The target was ribosome-binding factor A from Calditerrivibrio nitroreducens.

Target sequence: MKKETFRDRRVGELLKEEISRIVQYEVKNPNIHGLIITDVVVTKDLSLARVYIRSFDGTDMEVLRQELDLAKNFIYSKLKKSIKIKKVPSLSFFVDNTLDYASKIEELLKQVKQQD

Starting antibody Fv, with heavy (HC) and light (LC) chains each numbered sequentially: VH: EVKLHQSGAELVNPGASVKISCKAPGYPSTSSVYEWVKQRPGHGLEWIGEIIASSGETNYNEKFKDKATFTADTSSNTAYMQLSSLTSDDSAVYYCAKGLLGYWGQGTTVTVSS VL: DIELTQSPSSMYASLGERVTITCKASQDIDDYLNWFQQKPGKSPKTLIYHADNLDDGVPSRFSGSGSGQDYSLIISSLEFEDMGIYYCLQDDDDPMTFGGGTKLELK

Here is the predicted structure of the unmutated complex.
């Protein structure tokens, strides 16, 4: 009996892509820059989406999170118009602190990769 | 016009394998779900399954779990489907799609010779 | 697996005619139903998502309706360019499944 679907994962990936586009091209806030969305985790009932972010240009990540939270309703309204899913989850923005360690590991792995 | 580009037609012997590529346009993406669909005359459309390119996680239609294998290369925005142990029943047009089947590749015709 | 039964499997219709294609699901799919059009030699194209929402660029003569297990695609006034094969698809439960298709031909 199959009671679980891939839907929350599909929706999470669709949201990640579309929110990234909206933030990059449609949000006109000079305080929001140098941002990457690292993950979007959607609840099984599709009611909530946890959007995880980090900075790639040194901007304070908590400042980015706060600016995104202020723009949340604008982002949500753009999502409702452009994303083609039945139910658009409510958004919550979070700083992705675990990537600080992953970034250091990624740099070390780059050094190894460049050693043919 | 956003269009996925698939590798060319294949004519292969029974028992062989083929690998179909599906390249997304333009810019690298770290979040993308690729869907795969089979079309045979008289059998309509069948969903084969999907891969999340960023994680490599896959979800196969049970009917195809022993036939198809999905991989992806996020650095080149390309997803792959390998079909193994080919028989005449595998002769079909195969499509890749993204955006929850919102946009599609041009299709790849696989013909398994008799 | 959720089965989708399309009716009719094929039909002939005249230009300007109202066309209705139905799709019945084997269980309640909660409006997780989509409609696609495929013209000869082309890839499928989305017409309707979430039972009754027109996709971008789809002519307003197309509409979708229904709920639960019973869904319909309606072409209010058939045009020559509407010839082709129509498929419904459910994405309520895995695996995603298509209806058998409806071939629409000019009378």
């Amino acid at each position: 009996m199959k009671k679980e679907t891939f839907r929350d994962r599909r929706v999470g990936e669709l949201l990640k892509e579309e929110i990234s586009r909206i933030v990059q091209y449609e949000v006109k806030n000079p305080n929001i820059h140098g941002l990457i969305i690292t993950d979007v985790v959607v609840t099984k009932d599709l009611s909530l989406a946890r959007v995880y972010i980090r900075s790639f240009d040194g901007t304070d990540m908590e400042v980015l999170r706060q600016e995104l939270d202020l723009a949340k309703n604008f982002i949500y309204s753009k999502l409702k118009k452009s994303i083609k899913i039945k139910k658009v989850p409510s958004l919550s923005f979070f700083v992705d602190n675990t990537l600080d360690y992953a970034s250091k590991i990624e740099e070390l792995l780059k050094q190894v990769k460049q050693q043919d | 016009e956003v269009k996925l580009h698939q590798s060319g037609a294949e004519l292969v012997n029974p028992g062989a394998s083929v690998k179909i590529s599906c390249k997304a346009p333009g810019y690298p993406s770290t979040s993308s779900v690729y869907e795969w669909v089979k079309q045979r005359p008289g059998h309509g459309l069948e969903w084969i399954g999907e891969i999340i390119a960023s994680s490599g996680e896959t979800n196969y239609n049970e009917k195809f779990k022993d036939k198809a294998t999905f991989t992806a290369d996020t650095s080149s925005n390309t997803a792959y489907m390998q079909l193994s142990s080919l028989t005449s029943d595998d002769s079909a047009v195969y499509y890749c799609a993204k955006g929850l089947l919102g946009y599609w590749g041009q299709g790849t015709t696989v013909t398994v010779s008799s | 697996d959720i089965e989708l039964t399309q009716s009719p499997s094929s039909m002939y219709a005249s230009l300007g005619e109202r066309v209705t294609i139905t799709c019945k699901a084997s269980q309640d799919i909660d409006d997780y139903l989509n409609w696609f059009q495929q013209k000869p030699g082309k890839s499928p194209k989305t017409l309707i998502y979430h039972a009754d929402n027109l996709d971008d660029g789809v002519p307003s003569r197309f509409s979708g309706s229904g709920s639960g297990q019973d869904y319909s695609l309606i072409i209010s006034s058939l045009e020559f360019e509407d010839m082709g094969i129509y498929y419904c698809l459910q994405d309520d439960d895995d695996p995603m499944t298509f209806g058998g298709g409806t071939k629409l031909e000019l009378k």

Nothing here was measured; every structure and outcome is a computational prediction.

## Mutant 1

HC Asn59 to Ser, LC Tyr32 to Asp and LC Asp94 to Arg came first. On the target, these positions touched Phe6; Arg7 and Lys86; and Thr5, Phe6 and Arg10, respectively. Predicted binding was far worse than that of the reference, the starting design. No reliable pose emerged. Replacing Arg10's salt-bridge partner with another arginine may have contributed.

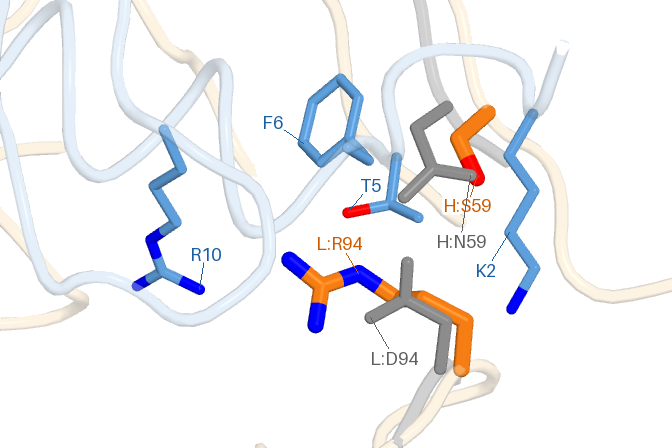
LC Asp94 to Arg and HC Asn59 to Ser near target Phe6 and Arg10, with old side chains gray, new ones orange and target residues blue. Here and below, any dashes link polar atoms that lie close in one sampled model; the text counts only contacts that most of the models share.

## Mutant 2

HC Ser31, which grazed target Glu17, became Asp. HC Ser55, without a steady contact, became Val, and LC Asp30, salt-bridged to target Lys86, became Thr. For predicted binding, the combination was highly detrimental. The binder could not be placed confidently, leaving the removed salt bridge as just one suspect.

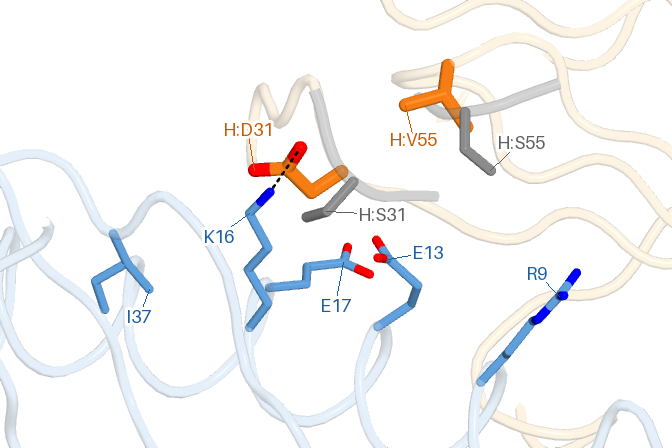
HC Ser31 to Asp and Ser55 to Val near target Glu13, Lys16 and Glu17.

## Mutant 3

HC Ser31, at the edge of target Glu17, became Ala. The prediction: essentially no change in binding. Alanine rested against target Lys16 and Glu17, apparently adding too little to matter, and was not kept.

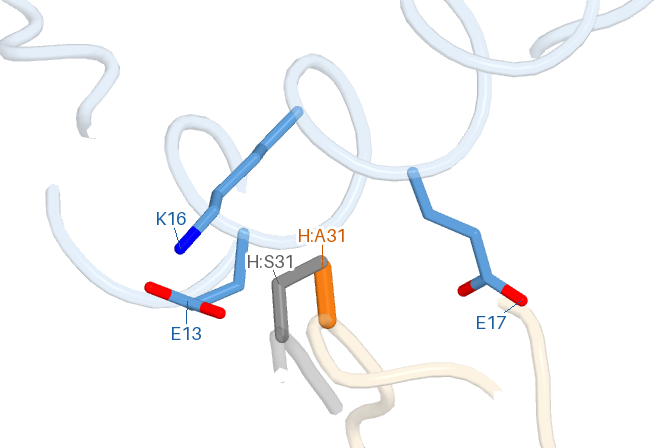
HC Ser31 to Ala near target Glu13, Lys16 and Glu17.

## Mutant 4

HC Glu57 to Arg joined LC Tyr32 to Asp and LC Asp93 to Tyr. The glutamate touched target Phe6 and paired with Arg9, the tyrosine met target Arg7 and Lys86, and the aspartate brushed target Thr5 and Arg7. Against the reference, this mutant lost heavily on predicted affinity. Its pose was uncertain, though repulsion from target Arg9 is a plausible factor.

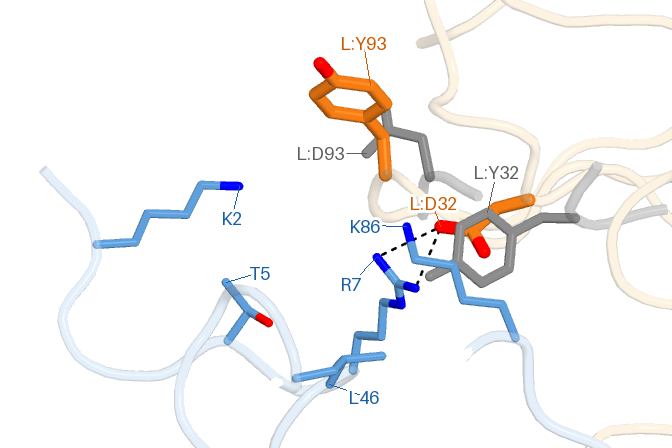
LC Tyr32 to Asp and Asp93 to Tyr near target Thr5, Arg7 and Lys86.

## Mutant 5

HC Ile52 to Arg replaced a side chain nestled against target Phe6, Arg9 and Glu13. The computed binding outlook was strongly negative. No dependable pose remained, probably because a long, charged side chain fitted poorly in a packing site beside target Arg9.

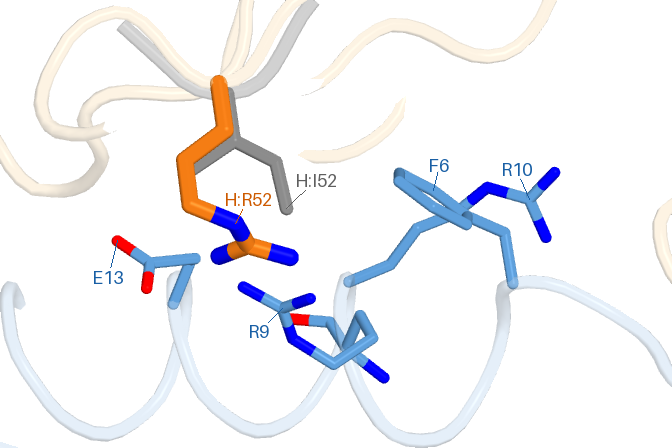
HC Ile52 to Arg, overlaid on the reference pose, with target Phe6, Arg9 and Glu13.

## Mutant 6

HC Ser31 to Ala returned with HC Ala53 to Lys and LC Asp93 to Glu. The serine grazed target Glu17, HC Ala53 had no steady partner, and the aspartate skimmed target Thr5 and Arg7. Predicted binding was better than that of the reference, and this mutant took its place.

HC Ala31 lay against target Glu13, Lys16 and Glu17, while LC Glu93 reached target Lys2 and the Lys3 backbone. The backbones of HC Ser32, Lys53 and Ser54 hydrogen-bonded to target Glu13, and HC Lys98 paired with target Glu17. This network likely helped, although no single change can claim it.

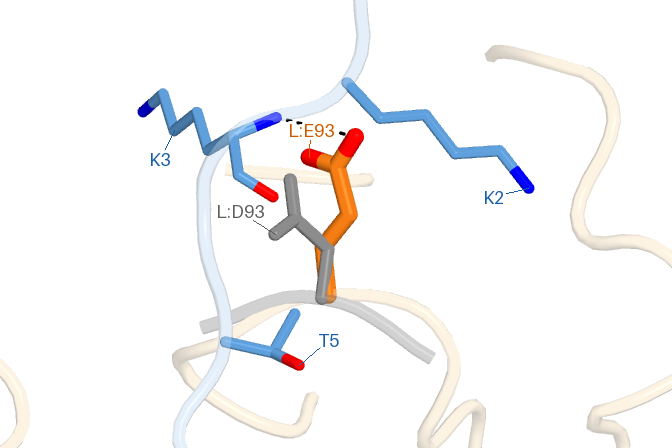
LC Asp93 to Glu near target Lys2, Lys3 and Thr5.

## Mutant 7

HC Thr30 and Ser32 both became Arg, and LC Asp94 became Val. The threonine brushed target Glu13 and Lys16, the serine hydrogen-bonded to target Glu13 and Glu17, and the aspartate held target Thr5, Phe6 and Arg10. For modelled binding, this was very harmful. The pose shifted, with HC Arg30 pairing with target Asp39 and Asp96, and HC Arg32 with target Glu13. These salt bridges apparently could not replace the earlier contacts.

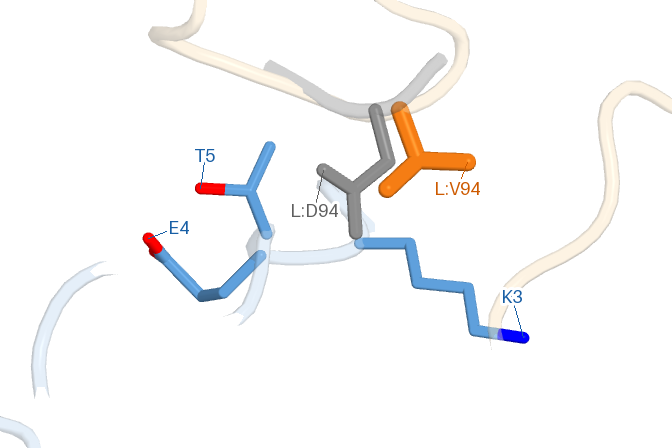
LC Asp94 to Val near target Lys3 and Thr5, with the reference overlaid on the new pose.

## Mutant 8

The changes were HC Ser29 to Asn, LC Tyr49 to Asp and LC Asp94 to Leu. The serine grazed target Glu17, the tyrosine leaned on target Lys84, and the aspartate engaged target Thr5, Phe6 and Arg10. The prediction: a much worse binder. No pose was trustworthy, but leucine cannot form a salt bridge, which may have mattered.

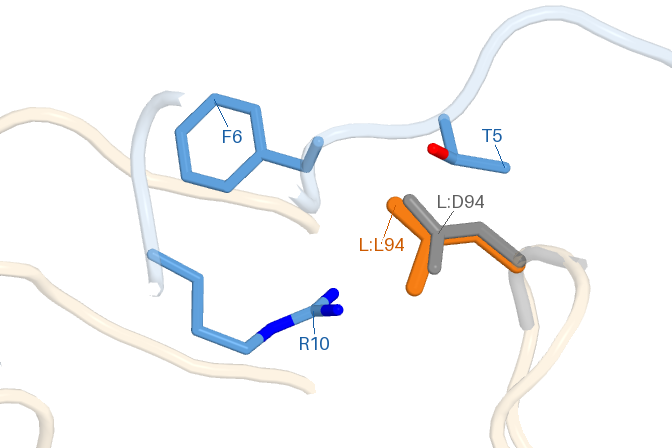
LC Asp94 to Leu, overlaid on the reference pose, with target Thr5, Phe6 and Arg10.

## Mutant 9

LC Asp94, with those same contacts, became Gly. HC Gly99 to Pro and LC Asp28 to Thr replaced residues that only skimmed target Leu14 and Lys2, respectively. Against the reference, the mutant lost badly on computed affinity. The binder shifted, LC Gly94 merely brushed target Phe6, and HC Ser32 lost its bond to target Glu13. Either the missing charge or altered loop shapes could be responsible.

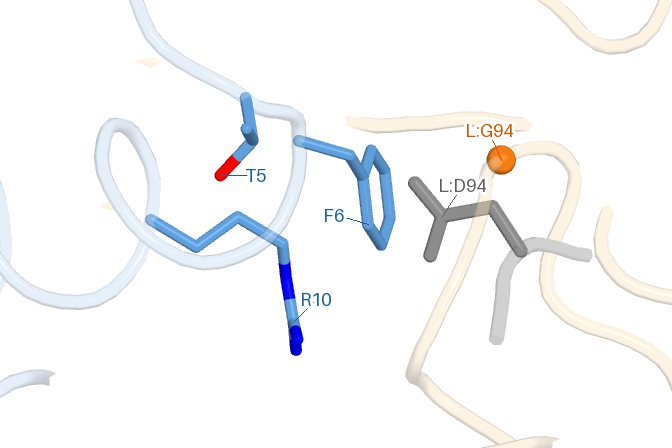
LC Asp94 to Gly near target Thr5, Phe6 and Arg10.

## Mutant 10

HC Gly102 to Ile and LC Asp31 to Tyr altered positions without steady contacts, while LC Met96 to Phe altered one lying against target Arg10. The predicted binding outlook was positive, and all three entered the reference.

HC Ile102 now met target Lys84, LC Phe96 stayed against target Arg10, and LC Tyr31 found no lasting partner. Lysine and arginine have long hydrocarbon stems, so nonpolar packing there may have outweighed LC Asp94's lost contacts with target Thr5 and Phe6.

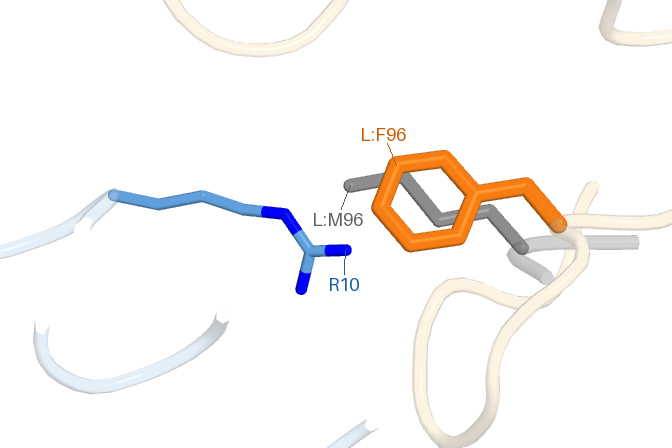
LC Met96 to Phe beside target Arg10.

## Mutant 11

HC Asn59, resting on target Phe6, became Asp. Predicted binding was on par with that of the reference, which stayed. Aspartate kept that contact and added a salt bridge to target Arg10, perhaps redundant because HC Glu50 and LC Asp94 already paired with it.

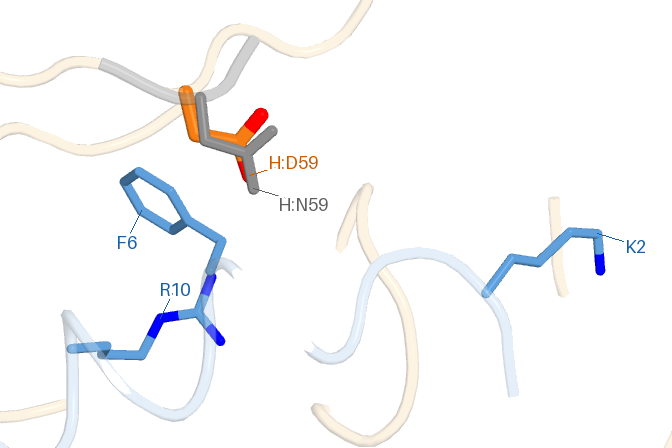
HC Asn59 to Asp near target Phe6 and Arg10.

## Mutant 12

HC Glu50, which touched target Phe6 and formed a salt bridge with Arg10, became Arg. For predicted binding, this was severely detrimental. The new positive charge sat close to target Arg10, likely turning attraction into repulsion, and some contacts with target Glu13 disappeared.

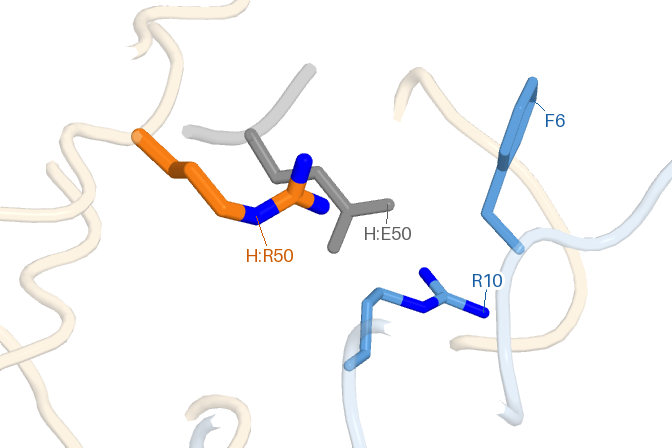
HC Glu50 to Arg near target Phe6 and Arg10.

## Mutant 13

Two reversions, HC Lys53 to Ala and LC Glu93 to Asp, accompanied LC Asp92 to Tyr. The lysine's backbone bonded to target Glu13, the glutamate by now only grazed target Lys3, and LC Asp92 held target Arg7 through backbone and charge. The prediction: a worse binder. Neither reverted residue kept a steady contact, and LC Tyr92 hardly reached target Arg7. Looser holds on both target Glu13 and Arg7 may explain the drop.

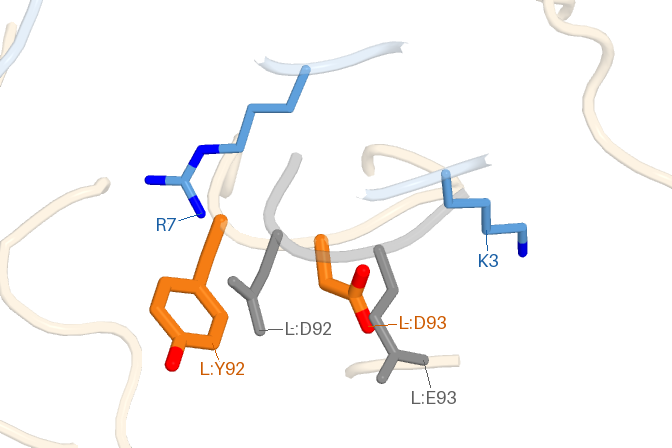
LC Asp92 to Tyr and Glu93 to Asp near target Lys3 and Arg7.

## Mutant 14

HC Ala31, against target Glu13, Lys16 and Glu17, became Arg. HC Thr58, brushing target Phe6, became Val, and LC Tyr49, on target Lys84, became Ile. This mutant lost to the reference by a wide margin on predicted affinity. LC Ile49 kept its contact, but the pose moved and HC Arg31 landed by target Leu14 and Ser82. Backbone bonds to target Glu13 broke, possibly because arginine was too bulky for alanine's spot.

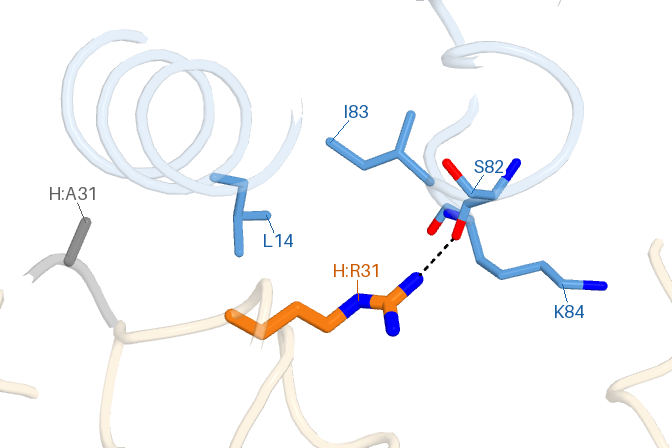
HC Ala31 to Arg near target Leu14 and Ser82, with the reference overlaid on the new pose.

## Mutant 15

LC Asp56, salt-bridged to target Lys84, became Asn. The computed binding outlook was neutral, and the reference stood. Asparagine scarcely reached the lysine, but neighboring LC Asp55 probably supplied enough charge.

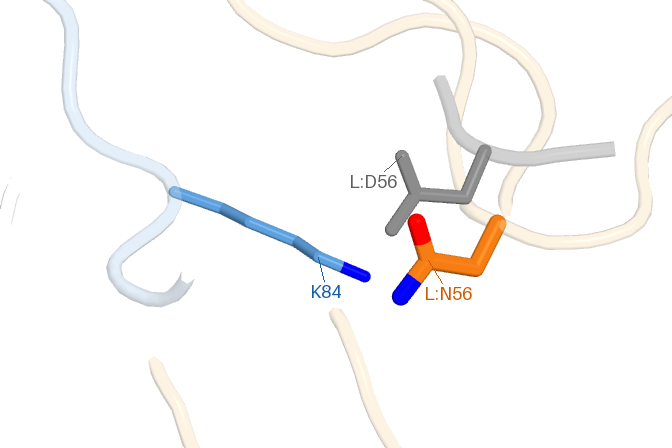
LC Asp56 to Asn beside target Lys84.

## Mutant 16

LC Tyr49, lying against target Lys84, became Val. Expected binding roughly matched that of the reference, so tyrosine stayed. Valine still touched the lysine, although LC Asp55 lost its salt bridge there. The aromatic ring seemed dispensable.

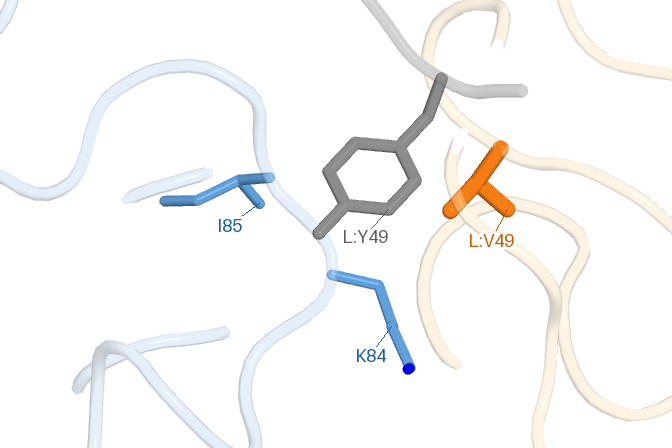
LC Tyr49 to Val near target Lys84 and Ile85.

## Mutant 17

HC Glu50 to Asp shortened the acid that touched target Phe6 and paired with Arg10. For predicted binding, the change was beneficial, and it was kept. Aspartate retained the salt bridge but gave up the packing, while HC Ile52 gained contact with target Arg9 and LC Asp92 paired with target Lys2. The shorter acid may have let the surrounding loops settle better.

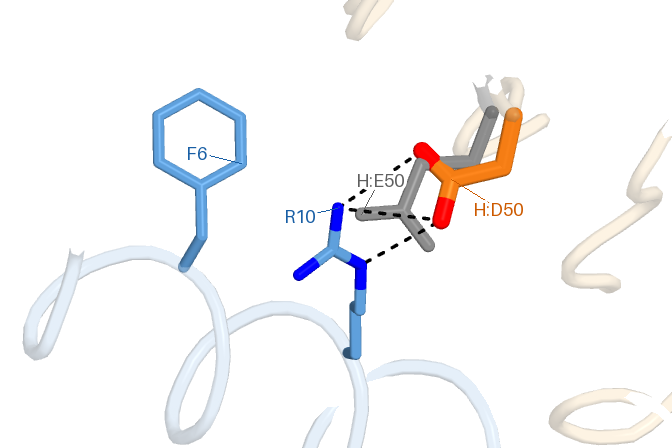
HC Glu50 to Asp near target Phe6 and Arg10.

## What this target wants

Mutant 17 was the best design overall, predicted to bind far better than the start. It carried HC Ala31, Asp50, Lys53 and Ile102, plus LC Tyr31, Glu93 and Phe96.

Final sequences: VH: EVKLHQSGAELVNPGASVKISCKAPGYPSTASVYEWVKQRPGHGLEWIGDIIKSSGETNYNEKFKDKATFTADTSSNTAYMQLSSLTSDDSAVYYCAKGLLIYWGQGTTVTVSS VL: DIELTQSPSSMYASLGERVTITCKASQDIDYYLNWFQQKPGKSPKTLIYHADNLDDGVPSRFSGSGSGQDYSLIISSLEFEDMGIYYCLQDDEDPFTFGGGTKLELK

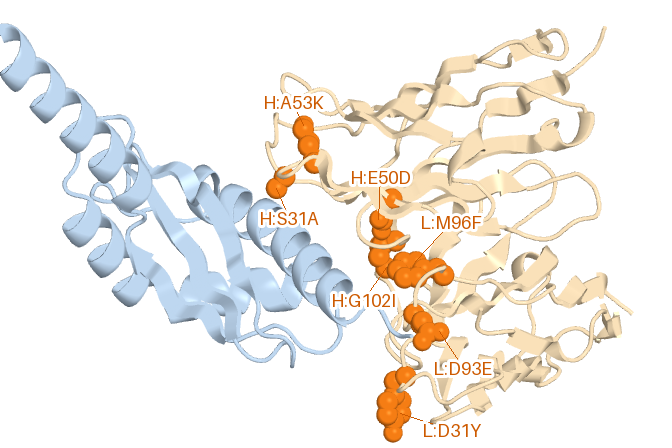
The final complex, with the target pale blue, the binder pale orange and changed side chains as orange spheres.

The predictions favor acids facing the target's arginines: HC Asp50 and LC Asp94 at Arg10, HC Glu57 at Arg9, and LC Asp92 at Arg7. The evidence was cleanest at HC position 50, where Asp beat Glu and Arg fared far worse. Every mutant lacking LC Asp94 also fell sharply, though each carried other changes.

They also favor nonpolar packing beside those charges, with HC Ile52, HC Leu100 and LC Phe96 on target Arg10, and HC Ile102 and LC Tyr49 or Val49 on target Lys84. Target Glu13 and Glu17 appear to suit a small residue at HC position 31, backbone hydrogen bonds from the nearby HC loops, and the positive charge of HC Lys98.

The predictions argue against arginine at HC positions 50 and 52 and, more tentatively, against bulky residues at HC positions 30 to 32. They offer little reward for adding another salt bridge to a target charge that already has a partner.